# Minibinder designs against a Bacteroidota response regulator receiver protein

The target is a response regulator receiver domain-containing protein from Bacteroidota.

Target sequence: MSDYIRFFLIDDDADDVAIFKEAAMEANPALEIINAGNGHEALKILKHTPGNYPNVIFLDLNMPRMGGKECLAELKKDTALRNIPVIVYTTSSQSKDIEEAMLKGAICFITKPTSIKELKHILSTISKHVNGNLEKTLRNLSNTSSAFIVC

Starting binder sequence: MTEDEVIEEFARQLARFARELERGAREGLSGRDRRYFFKQLGRHIMNSLRSFRRDLREAERRARRR

Backbone model:
């Protein structure tokens, strides 16, 4: 089977990107991780990959240039891109950030776990169910994970 | 948000941070796990503090409308 599951991490922090990639490889070696450091770069990459879009976008809110909230709005305005599930993956757990993200079309809000073990668990679980009922999977994680997750 | 709501939000966040710090201490983290834990928890705390200061000032302005 040559089908790969592809996660797109939009995050400018090199250390967080490295940890995410390491956790993903350990969680599912067949995962492909694409990264962009800001919203402009992310949109450019996506526009050059028609017909091979990522299964899930993990989007940080705290980025320079085009920030995460602006990037989310742009992703959901674009008719080719708006069906890609977006999970906000960021340091904030503020009610205002959560409300805005959900209103703008994110399917879930995950505050970056403080535990690499928990990050691996989250990525493993998502990767197993990305082609099934991802929304139900995320709600189950929000109820069972020690990480702060709101869907 | 009212001033009281802003204060309550920050109090909830502080309580969460305290519980996470206690849990991390009990786990005896070392190496990369320990560095990652403190980096992320520190970011959570700083983000909440900045949000609190901004939101409190905004709520105060709204309460003082002329």
């Amino acid at each position: 089977m040559s089908d790969y599951i592809r996660f797109f991490l939009i995050d400018d922090d090199a250390d967080d990107v490295a940890i995410f990639k390491e956790a993903a490889m350990e969680a599912n070696p067949a995962l492909e991780i694409i990264n962009a450091g800001n919203g402009h770069e992310a949109l450019k990459i996506l526009k050059h990959t028609p017909g091979n879009y990522p299964n899930v976008i993990f989007l940080d809110l705290n980025m320079p240039r085009m920030g995460g909230k602006e990037c989310l709005a742009e992703l959901k305005k674009d008719t080719a891109l708006r069906n890609i599930p977006v999970i906000v993956y960021t340091t904030s757990s503020q009610s205002k950030d959560i409300e805005e993200a959900m209103l703008k079309g994110a399917i879930c809000f995950i505050t970056k776990p403080t535990s690499i073990k928990e990050l691996k668990h989250i990525l493993s679980t998502i990767s197993k169910h990305v082609n099934g009922n991802l929304e139900k999977t995320l709600r189950n994680l929000s109820n069972t994970s020690s990480a702060f997750i709101v869907c | 948000m009212t001033e009281d709501e802003v204060i309550e939000e920050f109090a909830r966040q502080l309580a969460r941070f305290a519980r996470e710090l206690e849990r991390g201490a009990r786990e005896g983290l070392s190496g990369r796990d320990r560095r990652y834990f403190f980096k992320q928890l520190g970011r959570h705390i700083m983000n909440s503090l900045r949000s609190f200061r901004r939101d409190l000032r905004e709520a105060e302005r709204r309460a003082r409308r002329r």

All structures and binding effects described here are computed, and none has been measured.

## Design 1: Arg16 to Gln, Tyr36 to Met, Ser48 to Glu

The starting binder is the first running best. Its Arg16, on helix 1, hydrogen-bonds to target Ser93 and rests against Phe148. On helix 2, Tyr36 lies against target Ile19, Thr114 and Ile116 and hydrogen-bonds to the Pro113 backbone, while Ser48 hydrogen-bonds to target Gln94.

Changing all three is predicted to be severely damaging. No reliable binding pose emerges, and the blame cannot be assigned to any one mutation.

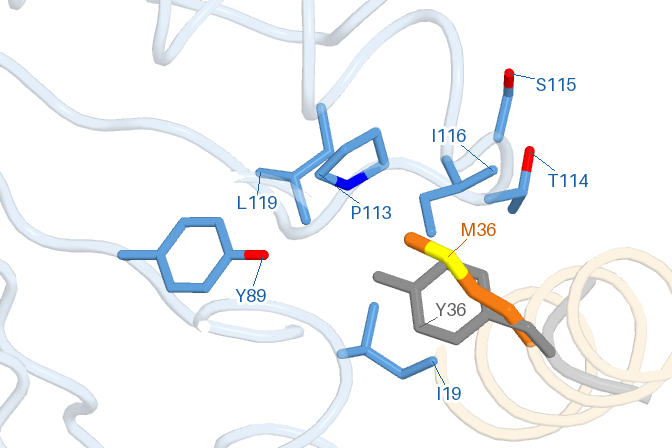
Tyr36 to Met near target Ile19, Pro113, Thr114 and Ile116, with the old side chain gray, the new one orange and target residues blue. Each close-up shows one of several predicted models, with close polar atoms joined by dashes; only those that persist from model to model count as bonds in the text.

## Design 2: Arg16 to His

Binder Arg16, the partner of target Ser93 and Phe148, now changes alone.

The predicted effect is very damaging. His16 keeps no lasting contact, binder Gln13 switches from target Ser93 to Gln94, and binder Glu20 stops resting against target Thr114. Histidine probably lacks the reach of arginine, whose position may also steady its neighbors.

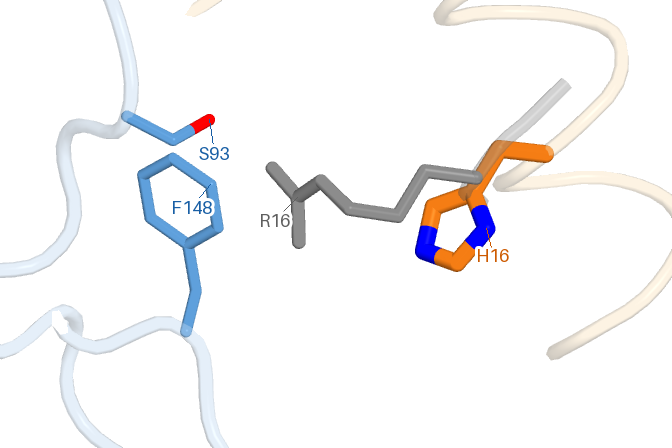
Arg16 to His beside target Ser93 and Phe148.

## Design 3: Tyr36 to Arg

Binder Tyr36 covers target Ile19, Thr114 and Ile116 with its ring and bonds to the Pro113 backbone.

Arginine here is predicted to be severely damaging, and the binder cannot be placed with confidence. A flexible, charged side chain is probably a poor substitute for an aromatic ring on this largely nonpolar patch.

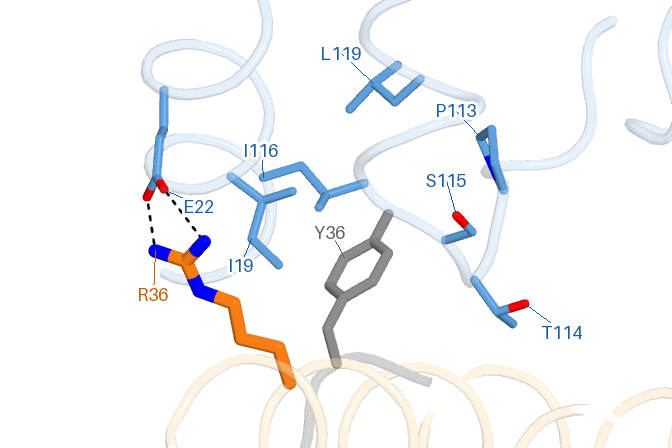
Tyr36 to Arg among target Ile19, Glu22, Pro113, Thr114 and Ile116.

## Design 4: Glu9 to Arg, Arg23 to Leu, Asp33 to Asn

Binder Glu9, on helix 1, hydrogen-bonds to the side chain and backbone of target Ser95. Arg23 only grazes target Thr114, and Asp33 grazes target Ile116.

Together the mutations are predicted to be highly damaging, leaving the pose uncertain. Reversing the charge at position 9, close to target Lys96, is one possible cause, but it is not tested separately.

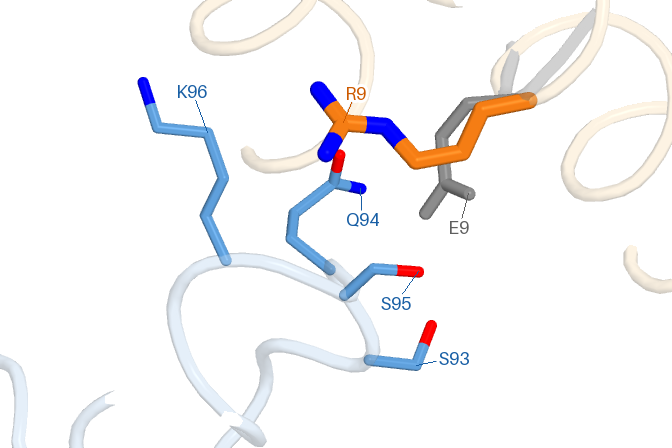
Glu9 to Arg near target Ser93, Gln94, Ser95 and Lys96, with the variant overlaid on the earlier pose.

## Design 5: Asp33 to Ile

Binder Asp33, early in helix 2, makes only glancing contact with target Ile116.

Isoleucine is predicted to be severely damaging, with no dependable pose. So light a contact does not explain the result. The aspartate may instead support the binder's own structure, since acidic residues often stabilize the start of a helix.

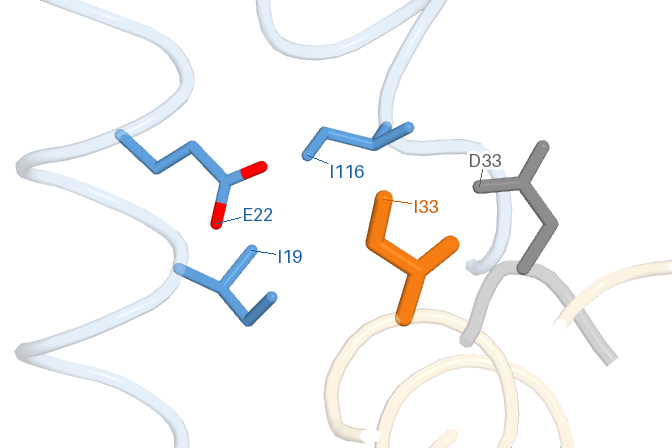
Asp33 to Ile near target Ile19, Glu22 and Ile116.

## Design 6: Glu9 to Asn, Lys39 to Arg, Leu41 to Asp

Binder Glu9 bonds to target Ser95, Lys39 forms a salt bridge with target Asp15, and Leu41 brushes target Thr114.

The prediction for this set is strongly damaging, and the complex has no trustworthy arrangement. Aspartate in place of a hydrophobic leucine could disturb how the helices fit together, though the other mutations may contribute.

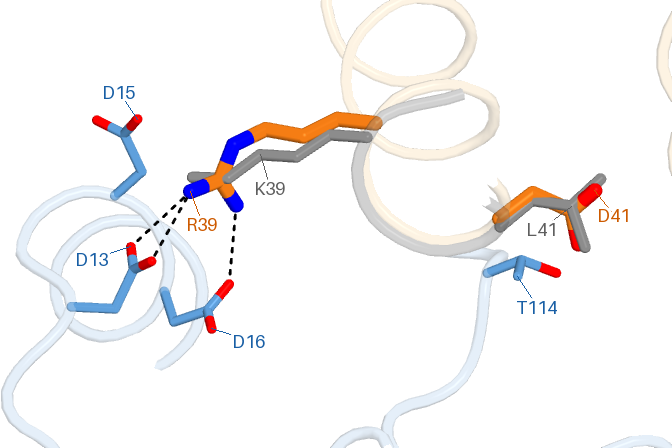
Lys39 to Arg and Leu41 to Asp with target Asp13, Asp15, Asp16 and Thr114.

## Design 7: His44 to Gln

Binder His44, midway along helix 2, sits against target Thr91 and Thr111 and hydrogen-bonds to the Lys112 backbone.

Glutamine is predicted to be advantageous, and this design becomes the running best. Gln44 keeps the same partners, while binder Glu58 loses its salt bridge to target Lys96. The contacts do not account for the gain, although a flexible amide may meet the backbone at a better angle than a rigid ring.

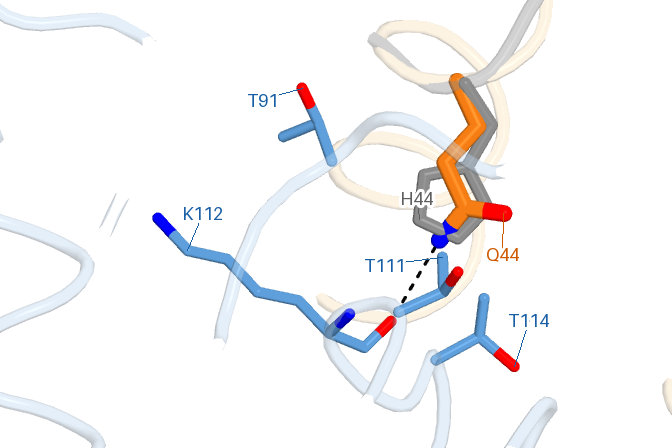
His44 to Gln among target Thr91, Thr111, Lys112 and Thr114.

## Design 8: Glu9 to Gln

With Gln44 carried forward, the mutation falls on binder Glu9, which hydrogen-bonds to the side chain and backbone of target Ser95.

This change is predicted to be damaging, even though Gln9 makes the same bonds. The negative charge may be what matters, either by strengthening those bonds or by attracting nearby target Lys96.

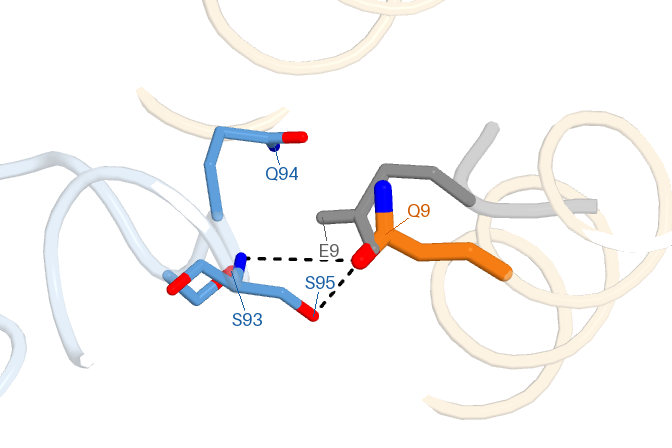
Glu9 to Gln beside target Ser93, Gln94 and Ser95.

## Design 9: Tyr36 to Asp

Binder Tyr36 still spans target Ile19, Thr114 and Ile116 and bonds to the Pro113 backbone.

For aspartate, the predicted outcome is severely damaging. Asp36 holds no persistent contact, and binder Gln40 no longer lies against target Lys112. With either charge faring badly here, the patch appears to need a large, uncharged side chain.

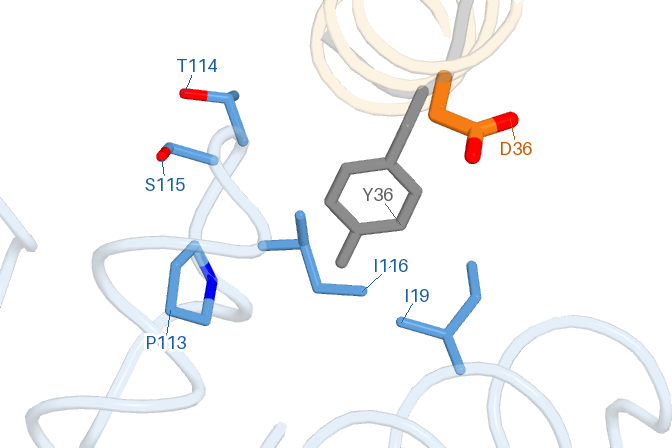
Tyr36 to Asp near target Ile19, Pro113, Thr114 and Ile116.

## Design 10: Arg43 to Tyr

Binder Arg43, on helix 2, forms salt bridges with target Asp13 and Asp16 but also lies near the like charge of target Lys112.

The mutation is predicted to be damaging. Tyr43 rests against target Thr91, and binder Lys39 picks up a salt bridge to target Asp16. These contacts apparently cannot make up for removing a positive charge from the acidic cluster.

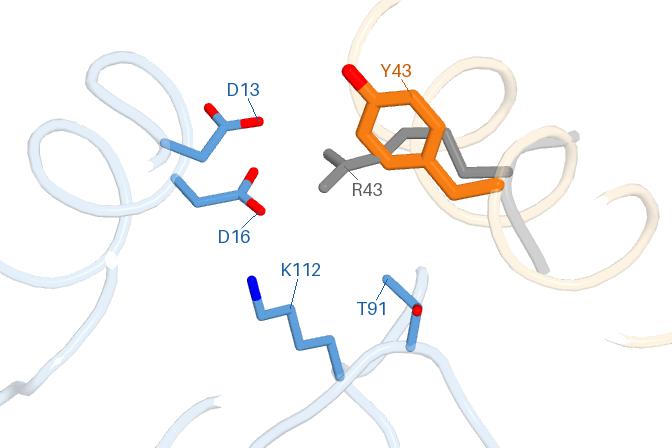
Arg43 to Tyr among target Asp13, Asp16, Thr91 and Lys112.

## Design 11: Ser30 to Lys, Arg43 to Lys, Ser51 to Ala

Binder Ser30 sits in the loop between the helices with no regular target partner. Arg43 pairs with target Asp13 and Asp16 close to Lys112, and Ser51 lies against target Gln94.

The combination is predicted to be advantageous, so all three mutations join Gln44 in the running best. Lys43 keeps the salt bridges, touches target Thr91 and is no longer close to the charge of target Lys112. Ala51 still meets target Gln94, and Lys30 has no lasting partner. Reduced repulsion at 43 or alanine's preference for helices could explain the gain, but no mutation is isolated.

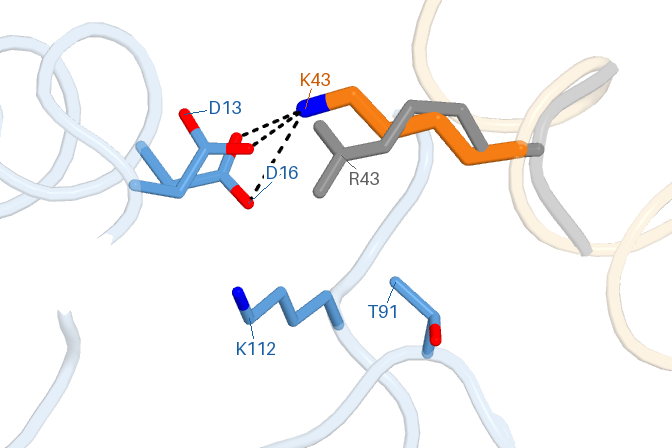
Arg43 to Lys among target Asp13, Asp16, Thr91 and Lys112.

## Design 12: Phe37 to Leu

Binder Phe37, next to Tyr36 on helix 2, leans on target Thr114.

Leucine is predicted to be damaging. It still touches Thr114, but binder Lys43 now lies near the charge of target Lys112, and binder Arg23 loses a contact with target Ser146. The larger ring may help hold the helices in position.

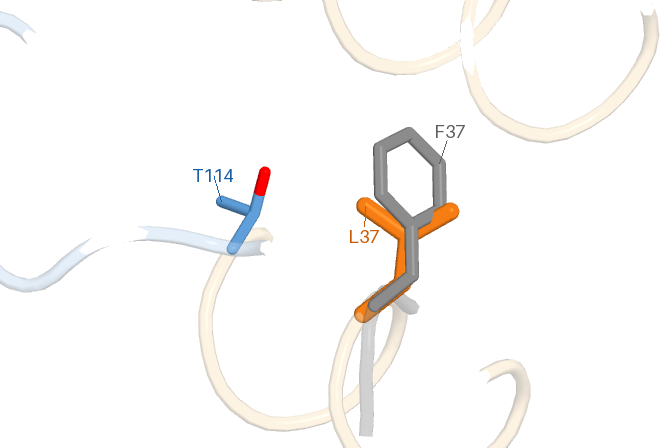
Phe37 to Leu beside target Thr114.

## Design 13: Arg16 to Thr

In the running best, binder Arg16 still bonds to target Ser93 and lies against Phe148.

Threonine has a predicted damaging effect. Thr16 finds no stable partner, and binder Gln13 again leaves target Ser93 for Gln94. Binder Arg32 gains contacts with target Ile19 and Glu26, but these seem not to offset the shorter reach at position 16.

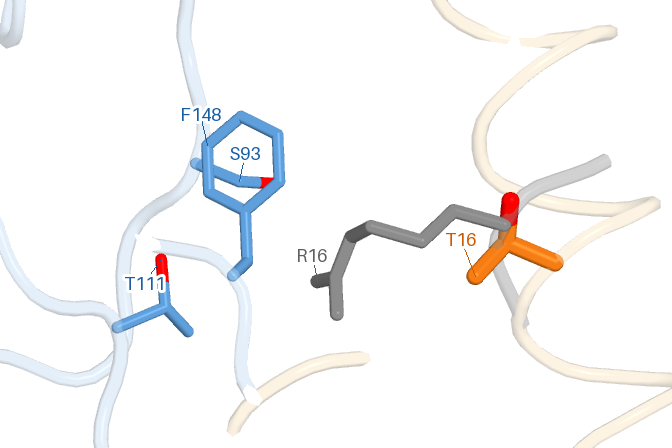
Arg16 to Thr near target Ser93, Thr111 and Phe148.

## Design 14: Arg12 to Thr, Gln40 to Trp, Gln44 to Glu

Binder Arg12 skims target Ser95. Gln40 hydrogen-bonds to target Asp16 and lies against Lys112 and Thr114, while Gln44 meets target Thr91, Thr111 and the Lys112 backbone.

These mutations are jointly predicted to be very damaging, and no convincing pose is found. Tryptophan may crowd the center of the interface, and glutamate cannot donate a hydrogen bond to a backbone carbonyl. The individual effects remain unknown.

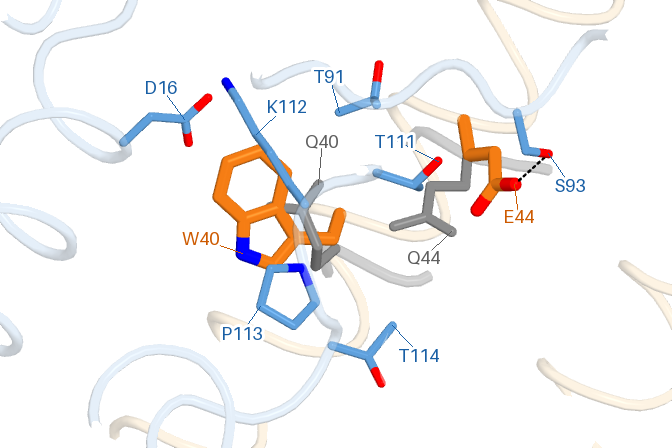
Gln40 to Trp and Gln44 to Glu among target Asp16, Thr91, Thr111, Lys112 and Thr114.

## Design 15: Asp33 to Gln, Phe37 to Arg, Lys43 to Phe

Binder Asp33 lightly touches target Ile116, and Phe37 leans on target Thr114. Lys43 pairs with target Asp13 and Asp16 and contacts Thr91.

Severely damaging is the prediction for this trio, which leaves the binder's placement unresolved. Each position has already fared poorly under a different single mutation, so any of the three could be responsible.

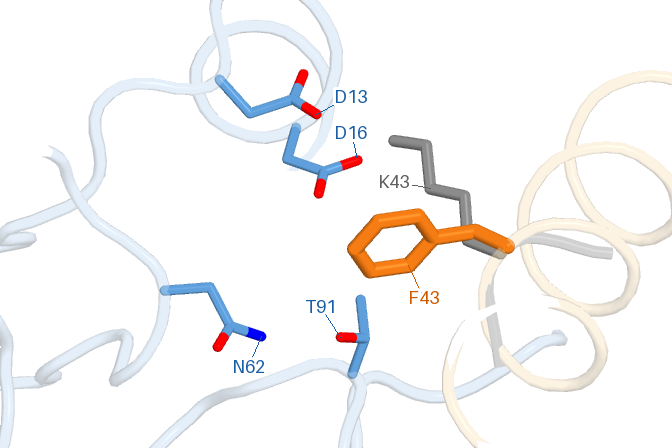
Lys43 to Phe near target Asp13, Asp16, Asn62 and Thr91, with the variant overlaid on the earlier pose.

## Design 16: Arg16 to Ala

This mutation trims binder Arg16, which reaches target Ser93 and Phe148, to a methyl group.

Alanine is predicted to be damaging. Ala16 has no consistent contact, and binder Gln13 once more trades target Ser93 for Gln94. The same shift under histidine, threonine and alanine suggests that Arg16 helps keep helix 1 aligned with Ser93.

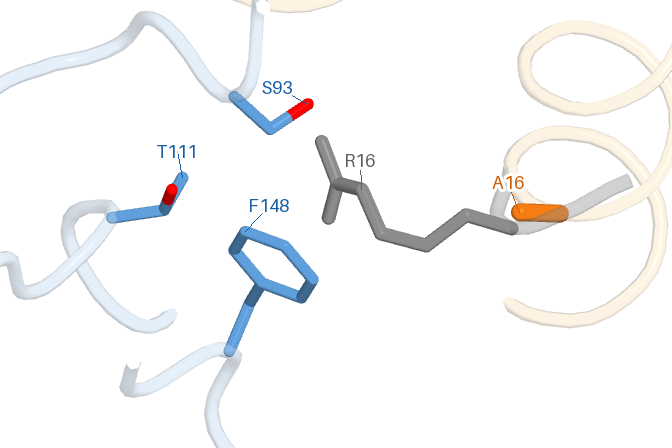
Arg16 to Ala near target Ser93, Thr111 and Phe148.

## Design 17: Gln13 to Asn, Phe17 to His, Asp55 to Asn

Binder Gln13 lies against target Ser93 and bonds to its side chain and backbone. Phe17 has no regular target contact, and Asp55, late in helix 2, forms a salt bridge with target Lys96.

The set is predicted to be tolerated, performing about as well as the running best without replacing it. Asn13 keeps a hydrogen bond to Ser93, His17 has no lasting partner, and Asn55 only brushes target Gln94. Binder Ser48 loses its bond to Gln94, and Arg23 its contact with target Ser146. New contacts from binder Glu20 to target Thr114 and from binder Arg32 to target Ile19 and Glu26 may compensate.

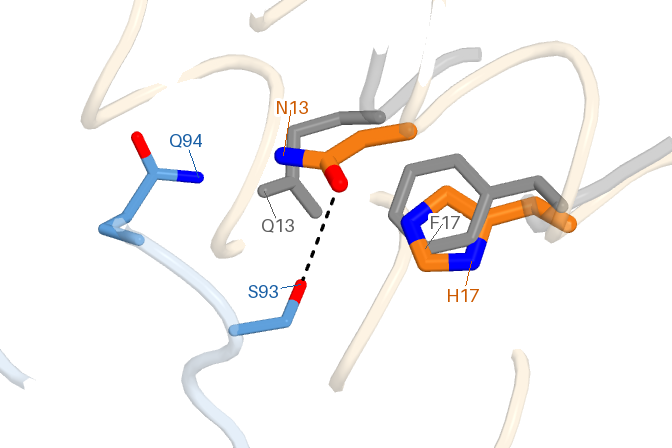
Gln13 to Asn and Phe17 to His near target Ser93 and Gln94.

## The best design

Design 11 is the best overall, carrying Ser30 to Lys, Arg43 to Lys, His44 to Gln and Ser51 to Ala. Together these are predicted to be strongly advantageous relative to the start, and the interface is modelled with confidence.

Final binder sequence: MTEDEVIEEFARQLARFARELERGAREGLKGRDRRYFFKQLGKQIMNSLRAFRRDLREAERRARRR

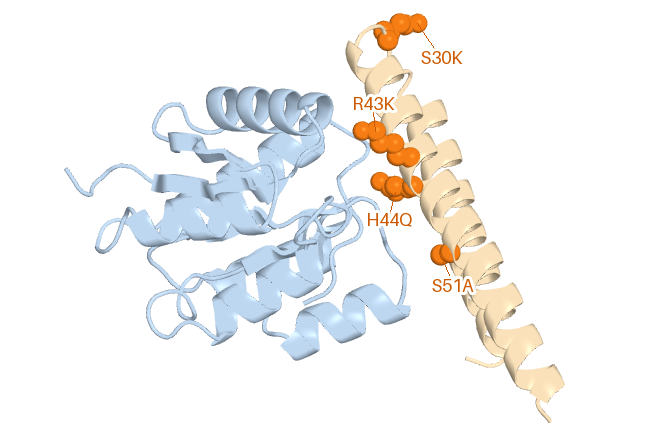
The final complex, with the target pale blue, the binder pale orange and side chains that differ from the start as orange spheres.

## What this target wants from a binder

On binder helix 2, the predictions favor tyrosine at 36 to cover target Ile19, Thr114 and Ile116, backed by phenylalanine at 37. They favor a positive charge at 43 facing target Asp13 and Asp16, with lysine in the best design, and glutamine over histidine at 44 beside the target Lys112 backbone. Binder Lys39 and Gln40 also engage the acidic cluster, though neither is tested alone.

On helix 1, the predictions favor a long arginine at 16 to reach target Ser93 and Phe148, and a charged glutamate at 9 for target Ser95. The salt bridges from binder positions 55 and 58 to target Lys96 appear less important.

The mutations predicted to be worth avoiding are a charge at 36, a shorter side chain at 16, an aromatic ring at 43, leucine at 37, a neutral amide at 9 and isoleucine at 33. Positions 9, 33 and 37 show that a mutation can be damaging in the predictions even when the old contact is slight or is preserved.